# Light- and Heavy-Chain Contacts of an Antibody Fv on a Helical Bacterial Protein

The target is a DUF86 domain-containing protein from Bacteria.

Target sequence: MQRKTAKYLEDIREAAAAIREFVSGRSLADYRCDAMMRSAVERKFEIIGEAVRRIAAHDPETAARIGDQGRIISFRNVLIHGYDLIDDDEVWRVIHDHLPQLESDIGELLSGK

Starting antibody Fv, with VH and VL each numbered sequentially from the first residue: VH: QVQLQESGPGLVAPSQSLSITCTVSGFSLTDYNVNWVRQPPGKGLEWLGMIDHDGEEFYNSALKSRLSISKDNSKSQVFLKMNSLHTDDTARYYCARDDGTIIIYWGQGTTLTVSS VL: DIVLTQSPASLSASVGETVTITCRASGNIFINLAWYQQKQGKSPQLLVYYASRLQDGVPSRFSGSGSGTQYSLKINSLQPEDFGSYYCQHNLQIPYTFGGGTKLEIK

A model of the two together, with the target as the first chain:
Amino acid sequence: MQRKTAKYLEDIREAAAAIREFVSGRSLADYRCDAMMRSAVERKFEIIGEAVRRIAAHDPETAARIGDQGRIISFRNVLIHGYDLIDDDEVWRVIHDHLPQLESDIGELLSGK
Amino acid sequence: QVQLQESGPGLVAPSQSLSITCTVSGFSLTDYNVNWVRQPPGKGLEWLGMIDHDGEEFYNSALKSRLSISKDNSKSQVFLKMNSLHTDDTARYYCARDDGTIIIYWGQGTTLTVSS
Amino acid sequence: DIVLTQSPASLSASVGETVTITCRASGNIFINLAWYQQKQGKSPQLLVYYASRLQDGVPSRFSGSGSGTQYSLKINSLQPEDFGSYYCQHNLQIPYTFGGGTKLEIK
């Protein structure tokens, strides 16, 4: 694993942990009504997507072990430039349906497995 | 008002090195990425690489061994260097800004001719 | 690297006609596709981003469409100022790549 890749994997892990903290004990209804929480979550997904994008550019073998990397990067691209295309309910689904798998993939990579 | 302006040597001999400067105005290099793109005469566009707002460098995989991109944020300048020039490197060289995903603003380009 | 295959390579059409240019990606780019117009001696100009969104100031006779690996640029009711070259470009991931271009000649 390249040195830069380890940094990017740590950035993903920290951002994912922050998202979990931001939404802890909250519902979809809470998410829809709290612009500060939405902005914080969106920022962390931008960080995640950027880190995956950099891993894919510099270390494609490691990136191949991150499931759905193309979709993760595409999500970042929309958040950066297409904010009016953001569906809050879809972001909420990504937190609950997809973030756990990403965290598992990153944990395995950081542990050397 | 966003502007990018390329400046370079115009004519360089084969095997020597190219250095082109992109001078930007109307935005900070700490907020935006700058891409390098070239176009040989009568041919299509080729992405060469990018330096992002944090200073991370990315390169066209086929040209990576010959390319170097750097910047000076305080001077609002981005630099493209290319070693071991061939006549096939004759092209118009552009710098272009993106906001992390989409290239919108392009310089006018500067022509490099590689010839004895 | 994602390869973009653009067709046709060249095209002649009359003012008032409708033309379509296609771009096929070697892998799913999730609508991360842009279209550029380049007039001779000028820099490229963005027309469309995210496959279908028109850049500000671009005439509504331009439209983009597509998903997955197949994308199109359509120009309705061609005007004399539309001649030039057209390029697709993906911005999903690094490296960014361009299609080979389509030269549009107006008769």

Every structure and binding effect described here is a computational prediction, not a laboratory measurement.

## CDR-L3 and CDR-L2 over the target's helices

The first variant carries VL Gln93Leu, in CDR-L3. In the starting sequence, Gln93 makes only slight contact with target Ile73, a helix residue. The variant ranks higher, so Leu93 enters the parent sequence. Leu93 still sits lightly on the target, but now reaches Ala56, Gln69 and Ile73. Nearby, VL Leu92 gains packing on Ile73, and VH Thr101 on target Ile80. A plausible reason is that an apolar side chain suits the neighborhood of Ile73 and Ala56 better than a polar amide.

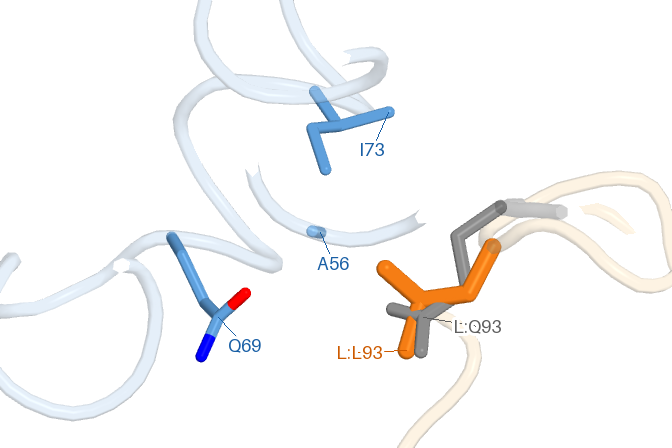
VL Gln93Leu beside target residues Ala56, Gln69 and Ile73, with the old side chain in gray, the new one in orange and the target in blue. The close-ups each come from a single predicted structure, whose polar contacts are dashed; the text goes by what most predictions agree on, which may be fewer bonds.

The next substitution, VL Tyr50Phe in CDR-L2, removes one hydroxyl group. Tyr50 hydrogen-bonds to the backbone of target Asn77 and packs on Asn77, Val78, Gly82 and Leu85. The substitution is predicted to be beneficial, and Phe50 is carried forward. The hydrogen bond is gone, while the ring packs on Asn77 and His81. Contacts in CDR-H3 also shift: the backbones of VH Asp99 and Thr101 now hydrogen-bond to His81, while Asp99 loses its packing there and the Gly100 backbone loses its hydrogen bond to Arg76. The likely inference is that the aromatic ring matters more here than the hydroxyl, which must give up water to be buried.

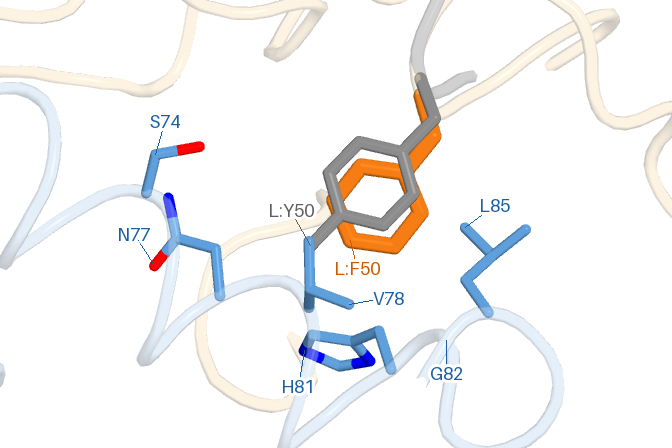
VL Tyr50Phe with target residues Ser74, Asn77, Val78, His81, Gly82 and Leu85.

VL Ile94Phe enlarges a hydrophobic side chain in CDR-L3. Ile94 packs on target Arg53 and Ala57, both in a helix. The substitution is predicted to be neutral, and the parent sequence keeps Ile94. Phe94 packs on the same two residues, and the VH Gly100 backbone regains its hydrogen bond to Arg76. Both side chains are apolar and cover the same small patch, which probably explains the similar rank.

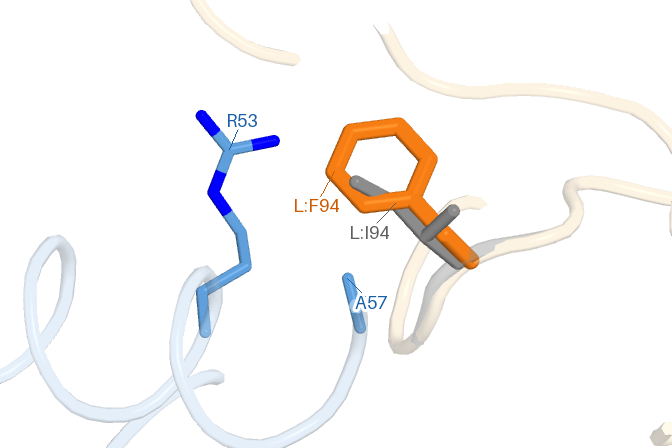
VL Ile94Phe with target residues Arg53 and Ala57.

Also in CDR-L3, VL Tyr96His replaces a phenol with a smaller imidazole. In the parent sequence, Tyr96 has only a marginal contact with target Arg53. The variant ranks level with the parent, which stays unchanged. His96 has no lasting contact with the target. Since Tyr96 was contributing little there, its loss would be expected to cost little.

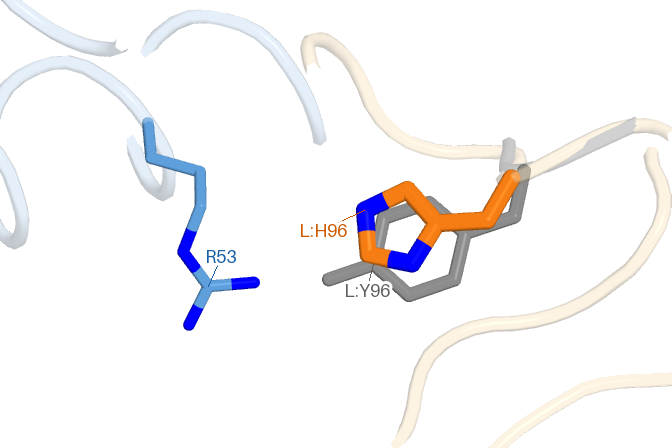
VL Tyr96His near target residue Arg53.

## CDR-L1 and the neighboring CDR-L3 tip

VL Phe30Leu exchanges an aromatic side chain for a smaller aliphatic one in CDR-L1. Phe30 packs on target Gly70, Arg71 and Ser74, and its backbone hydrogen-bonds to Ser74. No meaningful change in rank is predicted, and Phe30 remains. Leu30 packs on the same three residues, though the backbone hydrogen bond is absent. The shared hydrophobic packing is a reasonable explanation for the neutral result.

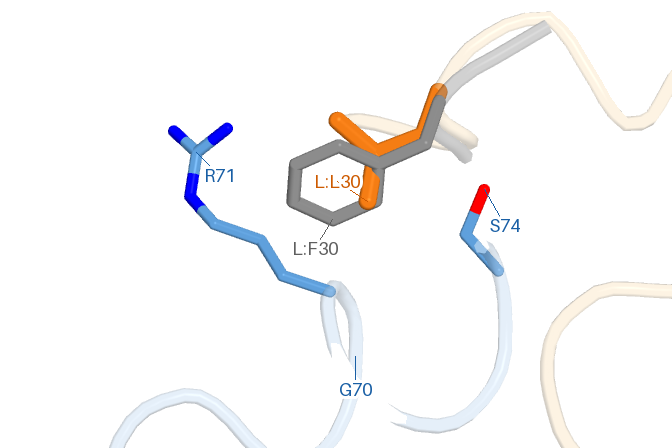
VL Phe30Leu with target residues Gly70, Arg71 and Ser74.

The next variant joins two substitutions, VL Asn32Asp/Leu93Tyr. Asn32, in CDR-L1, hydrogen-bonds to target Ser74 and Asn77; Leu93 lies lightly against Ala56, Gln69 and Ile73. Together they rank higher than the parent sequence, and both are carried forward. Asp32 keeps the two hydrogen bonds and adds packing on Ser74, while Tyr93 packs on Gly70 and Ile73. The VH Gly100 backbone again hydrogen-bonds to Arg76, and the VL Phe30 backbone loses its hydrogen bond to Ser74. Tyr93's larger aromatic surface may help, but the pair was modelled together, so the gain cannot be assigned to either substitution.

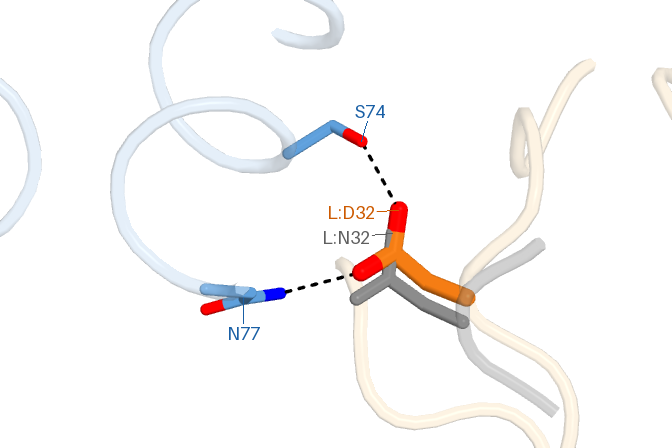
VL Asn32Asp with target residues Ser74 and Asn77.

## CDR-H2 at Arg54 and CDR-L3 at Ile73

VH Asp54Thr removes a negative charge from CDR-H2. Asp54 forms a salt bridge with target Arg54, a helix residue that shares its number. The substitution is predicted to be neutral, so the parent sequence retains Asp54. Thr54 only grazes Arg54, and VH Thr101 gains a hydrogen bond to Asn77. VH Asp52 and Glu56 also form salt bridges with Arg54, so the remaining acids may compensate for the lost one.

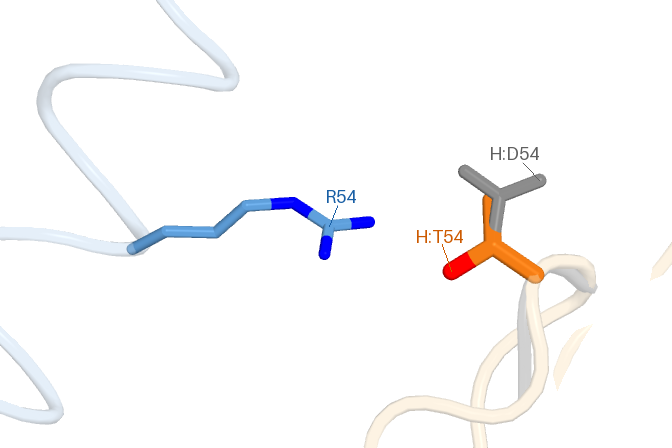
VH Asp54Thr with target residue Arg54.

In CDR-L3, VL Leu92Phe replaces a branched aliphatic side chain with an aromatic ring. Leu92 packs on target Gly70, Ile73 and Ser74. The modelled interface deteriorates sharply: the variant ranks far lower, and Leu92 stays. Phe92 nevertheless packs on the same three residues. Around it, VL Phe50 loses packing on Leu85 and Tyr93 loses packing on Gly70, while Asp32 gains packing on Asn77. The bulkier ring may crowd its neighbors, but these modest changes do not fully explain so large a drop.

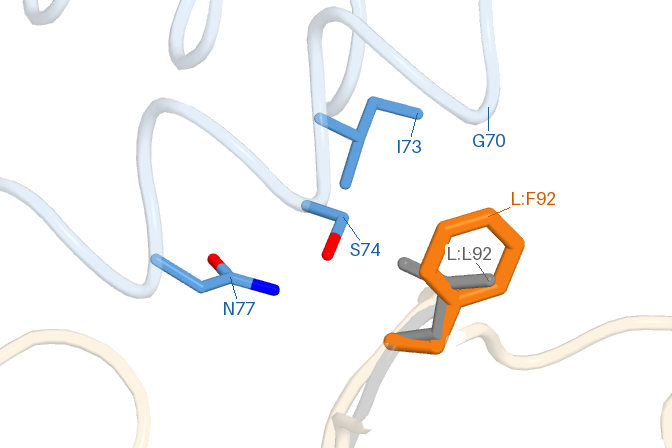
VL Leu92Phe with target residues Gly70, Ile73, Ser74 and Asn77.

## CDR-H3, CDR-L1 and the acidic side chains of CDR-H2

One substitution in each chain defines the next variant: VH Ile104Leu/VL Phe30Asp. Ile104, in CDR-H3, has slight contact with target His81; Phe30 packs on Gly70, Arg71 and Ser74. The pair is predicted to be strongly deleterious, and neither substitution is kept. Leu104 has no lasting target contact. Asp30 hydrogen-bonds to Ser74 and packs on it, but no longer packs on Gly70 or Arg71. Losing the hydrophobic side chain at position 30 is a plausible cause, though the VH substitution was never modelled alone, so the blame remains unassigned.

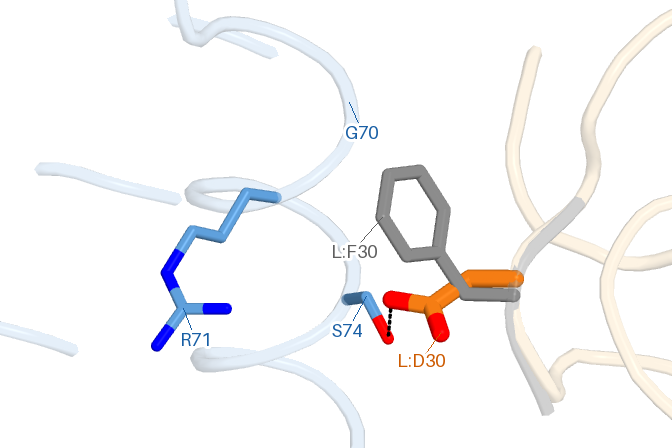
VL Phe30Asp with target residues Gly70, Arg71 and Ser74.

VH Glu56Asp shortens an acidic side chain in CDR-H2 while keeping its charge. Glu56 hydrogen-bonds to target Tyr8 and His58, and both packs on and forms a salt bridge with Arg54. The variant ranks about the same as the parent sequence, which keeps Glu56. Asp56 retains the salt bridge but loses the other contacts, and VL Tyr93 gains packing on Gln69. The hydrogen bonds seem to add little to the prediction, perhaps because polar groups at an interface must give up water to form them.

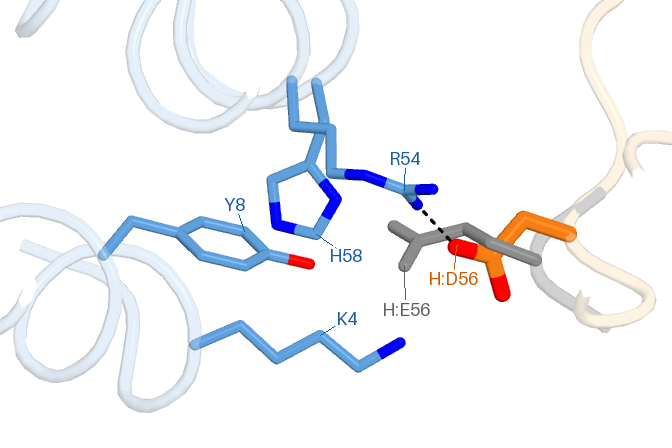
VH Glu56Asp with target residues Lys4, Tyr8, Arg54 and His58.

VL Phe30Trp places a larger aromatic side chain in CDR-L1. Phe30 again starts from packing on target Gly70, Arg71 and Ser74. Its replacement is predicted to be neutral, and Phe30 remains in the parent. Trp30 packs on the same trio; nearby, Tyr93 gains packing on Gln69 while Leu92 loses packing on Gly70. As with Leu30, the hydrophobic contact persists, and the added size appears to bring no predicted advantage.

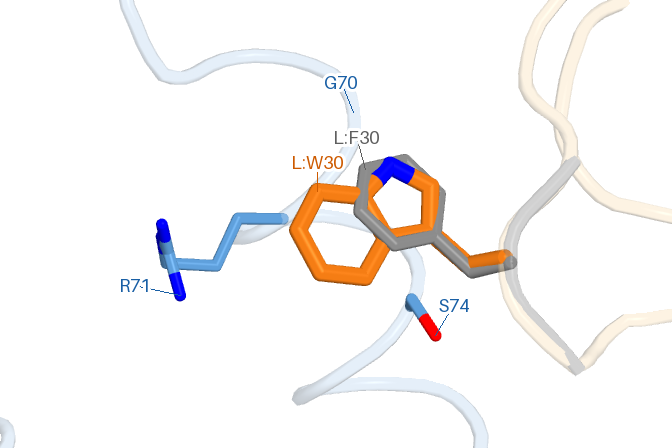
VL Phe30Trp with target residues Gly70, Arg71 and Ser74.

The next variant again spans both chains, with VH Asp54Asn/VL Tyr93Asn. Asp54 makes its salt bridge with target Arg54, and Tyr93 packs on Gly70 and Ile73. The combination ranks lower, so the parent sequence is unchanged. Asn54 barely meets Arg54, and Asn93 packs only on Ile73. Elsewhere, the VH Gly100 backbone loses its hydrogen bond to Arg76, Leu92 loses packing on Gly70 and Ile94 loses packing on Arg53, although the Leu92 backbone gains a hydrogen bond to Asn77. Because Asp54Thr was neutral, the loss of Tyr93's aromatic surface is the likelier cause, but neither of these two substitutions was isolated.

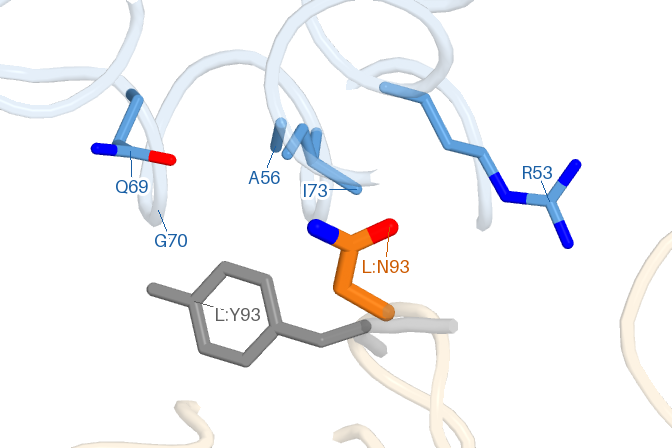
VL Tyr93Asn with target residues Arg53, Ala56, Gln69, Gly70 and Ile73.

VH Glu56Val returns to CDR-H2, this time removing the charge altogether. Glu56 offers the same hydrogen bonds to target Tyr8 and His58, and the same packing and salt bridge at Arg54. Even so, the substitution is predicted to be neutral, and Glu56 stays. Val56 only brushes Arg54 and His58, while the backbone of VH Glu57 gains a hydrogen bond to His58. With Asp52 and Asp54 still paired with Arg54, the charge at position 56 may be largely redundant.

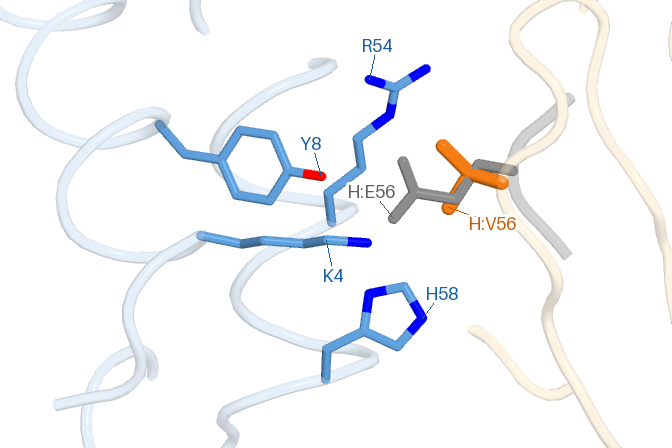
VH Glu56Val with target residues Lys4, Tyr8, Arg54 and His58.

## CDR-L2 at Asp84 and Leu85

VL Arg53Ile exchanges a long, positively charged side chain in CDR-L2 for an aliphatic one. Arg53 forms a salt bridge with target Asp84 and packs on Leu85, both in a helix. The variant ranks level with the parent, and Arg53 is retained. Ile53 gives up the salt bridge but still packs on Leu85. Hydrophobic contact may offset the missing charge pair.

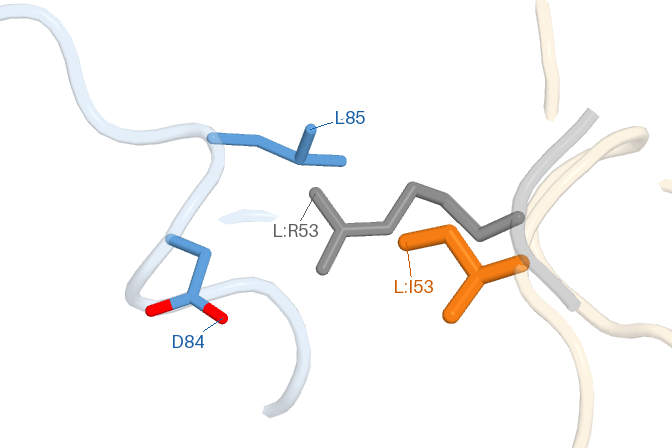
VL Arg53Ile with target residues Asp84 and Leu85.

VL Arg53Val tests a smaller aliphatic side chain at the same position, in place of the same salt bridge to target Asp84 and packing on Leu85. This change, too, is predicted to be neutral, leaving Arg53 in the parent sequence. Val53 touches Leu85 only faintly, while VH Thr101 gains a hydrogen bond to Asn77. Since even this weak contact suffices to hold the rank, the Asp84 salt bridge probably contributes little net predicted affinity.

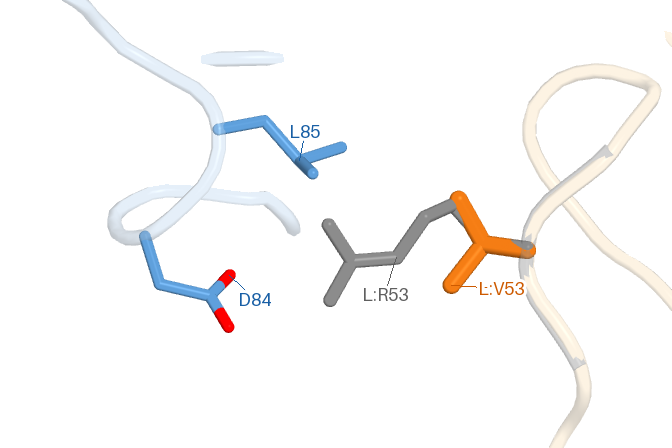
VL Arg53Val with target residues Asp84 and Leu85.

## The final interface and what this target wants

The overall best design is the parent sequence that carries VL Asn32Asp, Tyr50Phe and Tyr93, the last having replaced Gln93 by way of Leu93. It ranks far higher than the starting sequence, and its interface is predicted with confidence.

Final sequence: VH: QVQLQESGPGLVAPSQSLSITCTVSGFSLTDYNVNWVRQPPGKGLEWLGMIDHDGEEFYNSALKSRLSISKDNSKSQVFLKMNSLHTDDTARYYCARDDGTIIIYWGQGTTLTVSS VL: DIVLTQSPASLSASVGETVTITCRASGNIFIDLAWYQQKQGKSPQLLVYFASRLQDGVPSRFSGSGSGTQYSLKINSLQPEDFGSYYCQHNLYIPYTFGGGTKLEIK

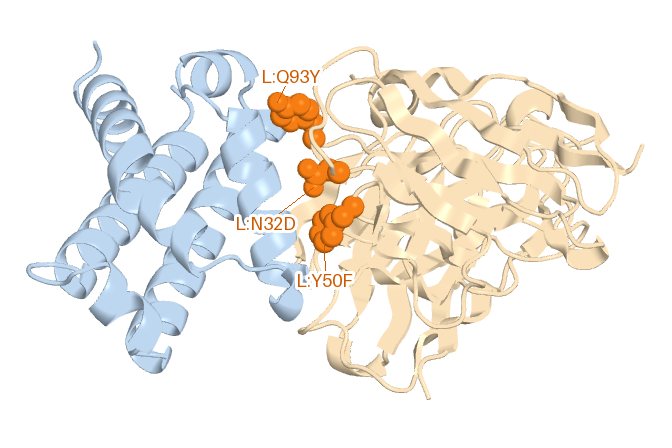
The whole final complex, with the target in pale blue, the binder in pale orange and the side chains that differ from the starting sequence as orange spheres.

The predictions favor a VL-centered hydrophobic contact with the target's helices, supported by polar contacts. At VL position 93, beside target Gly70 and Ile73, they favor leucine over glutamine. Tyrosine is part of the best design, but its own contribution was never separated from that of Asp32. Asparagine is best avoided there, with the caution that it was modelled only alongside a VH change.

VL position 92 calls for leucine against Gly70, Ile73 and Ser74; phenylalanine carries a large predicted penalty. At position 50, phenylalanine is preferred to tyrosine near Asn77 and His81. Position 30 accepts phenylalanine, leucine or tryptophan, so hydrophobic character seems to matter more than exact shape. Aspartate there is a risk, though its poor result came with a second substitution. At position 32, a side chain that hydrogen-bonds to Ser74 and Asn77 is present throughout; whether aspartate improves on asparagine is unresolved.

Other positions are more tolerant. VL position 94 accepts isoleucine or phenylalanine, position 96 tyrosine or histidine, and position 53 arginine, isoleucine or valine. In VH, acidic side chains suit positively charged Arg54, yet positions 54 and 56 can each lose their charge singly without a predicted cost. Removing several acids together was not modelled, and Asp52, which also lies close to the like-charged target Glu50, was never varied.

The broader lesson is that a visible hydrogen bond or salt bridge need not improve the predicted rank, and that familiar contacts can persist in a much poorer variant. For this target, the predictions favor preserving the fitted apolar surface of VL first, and treating extra polar contacts as secondary.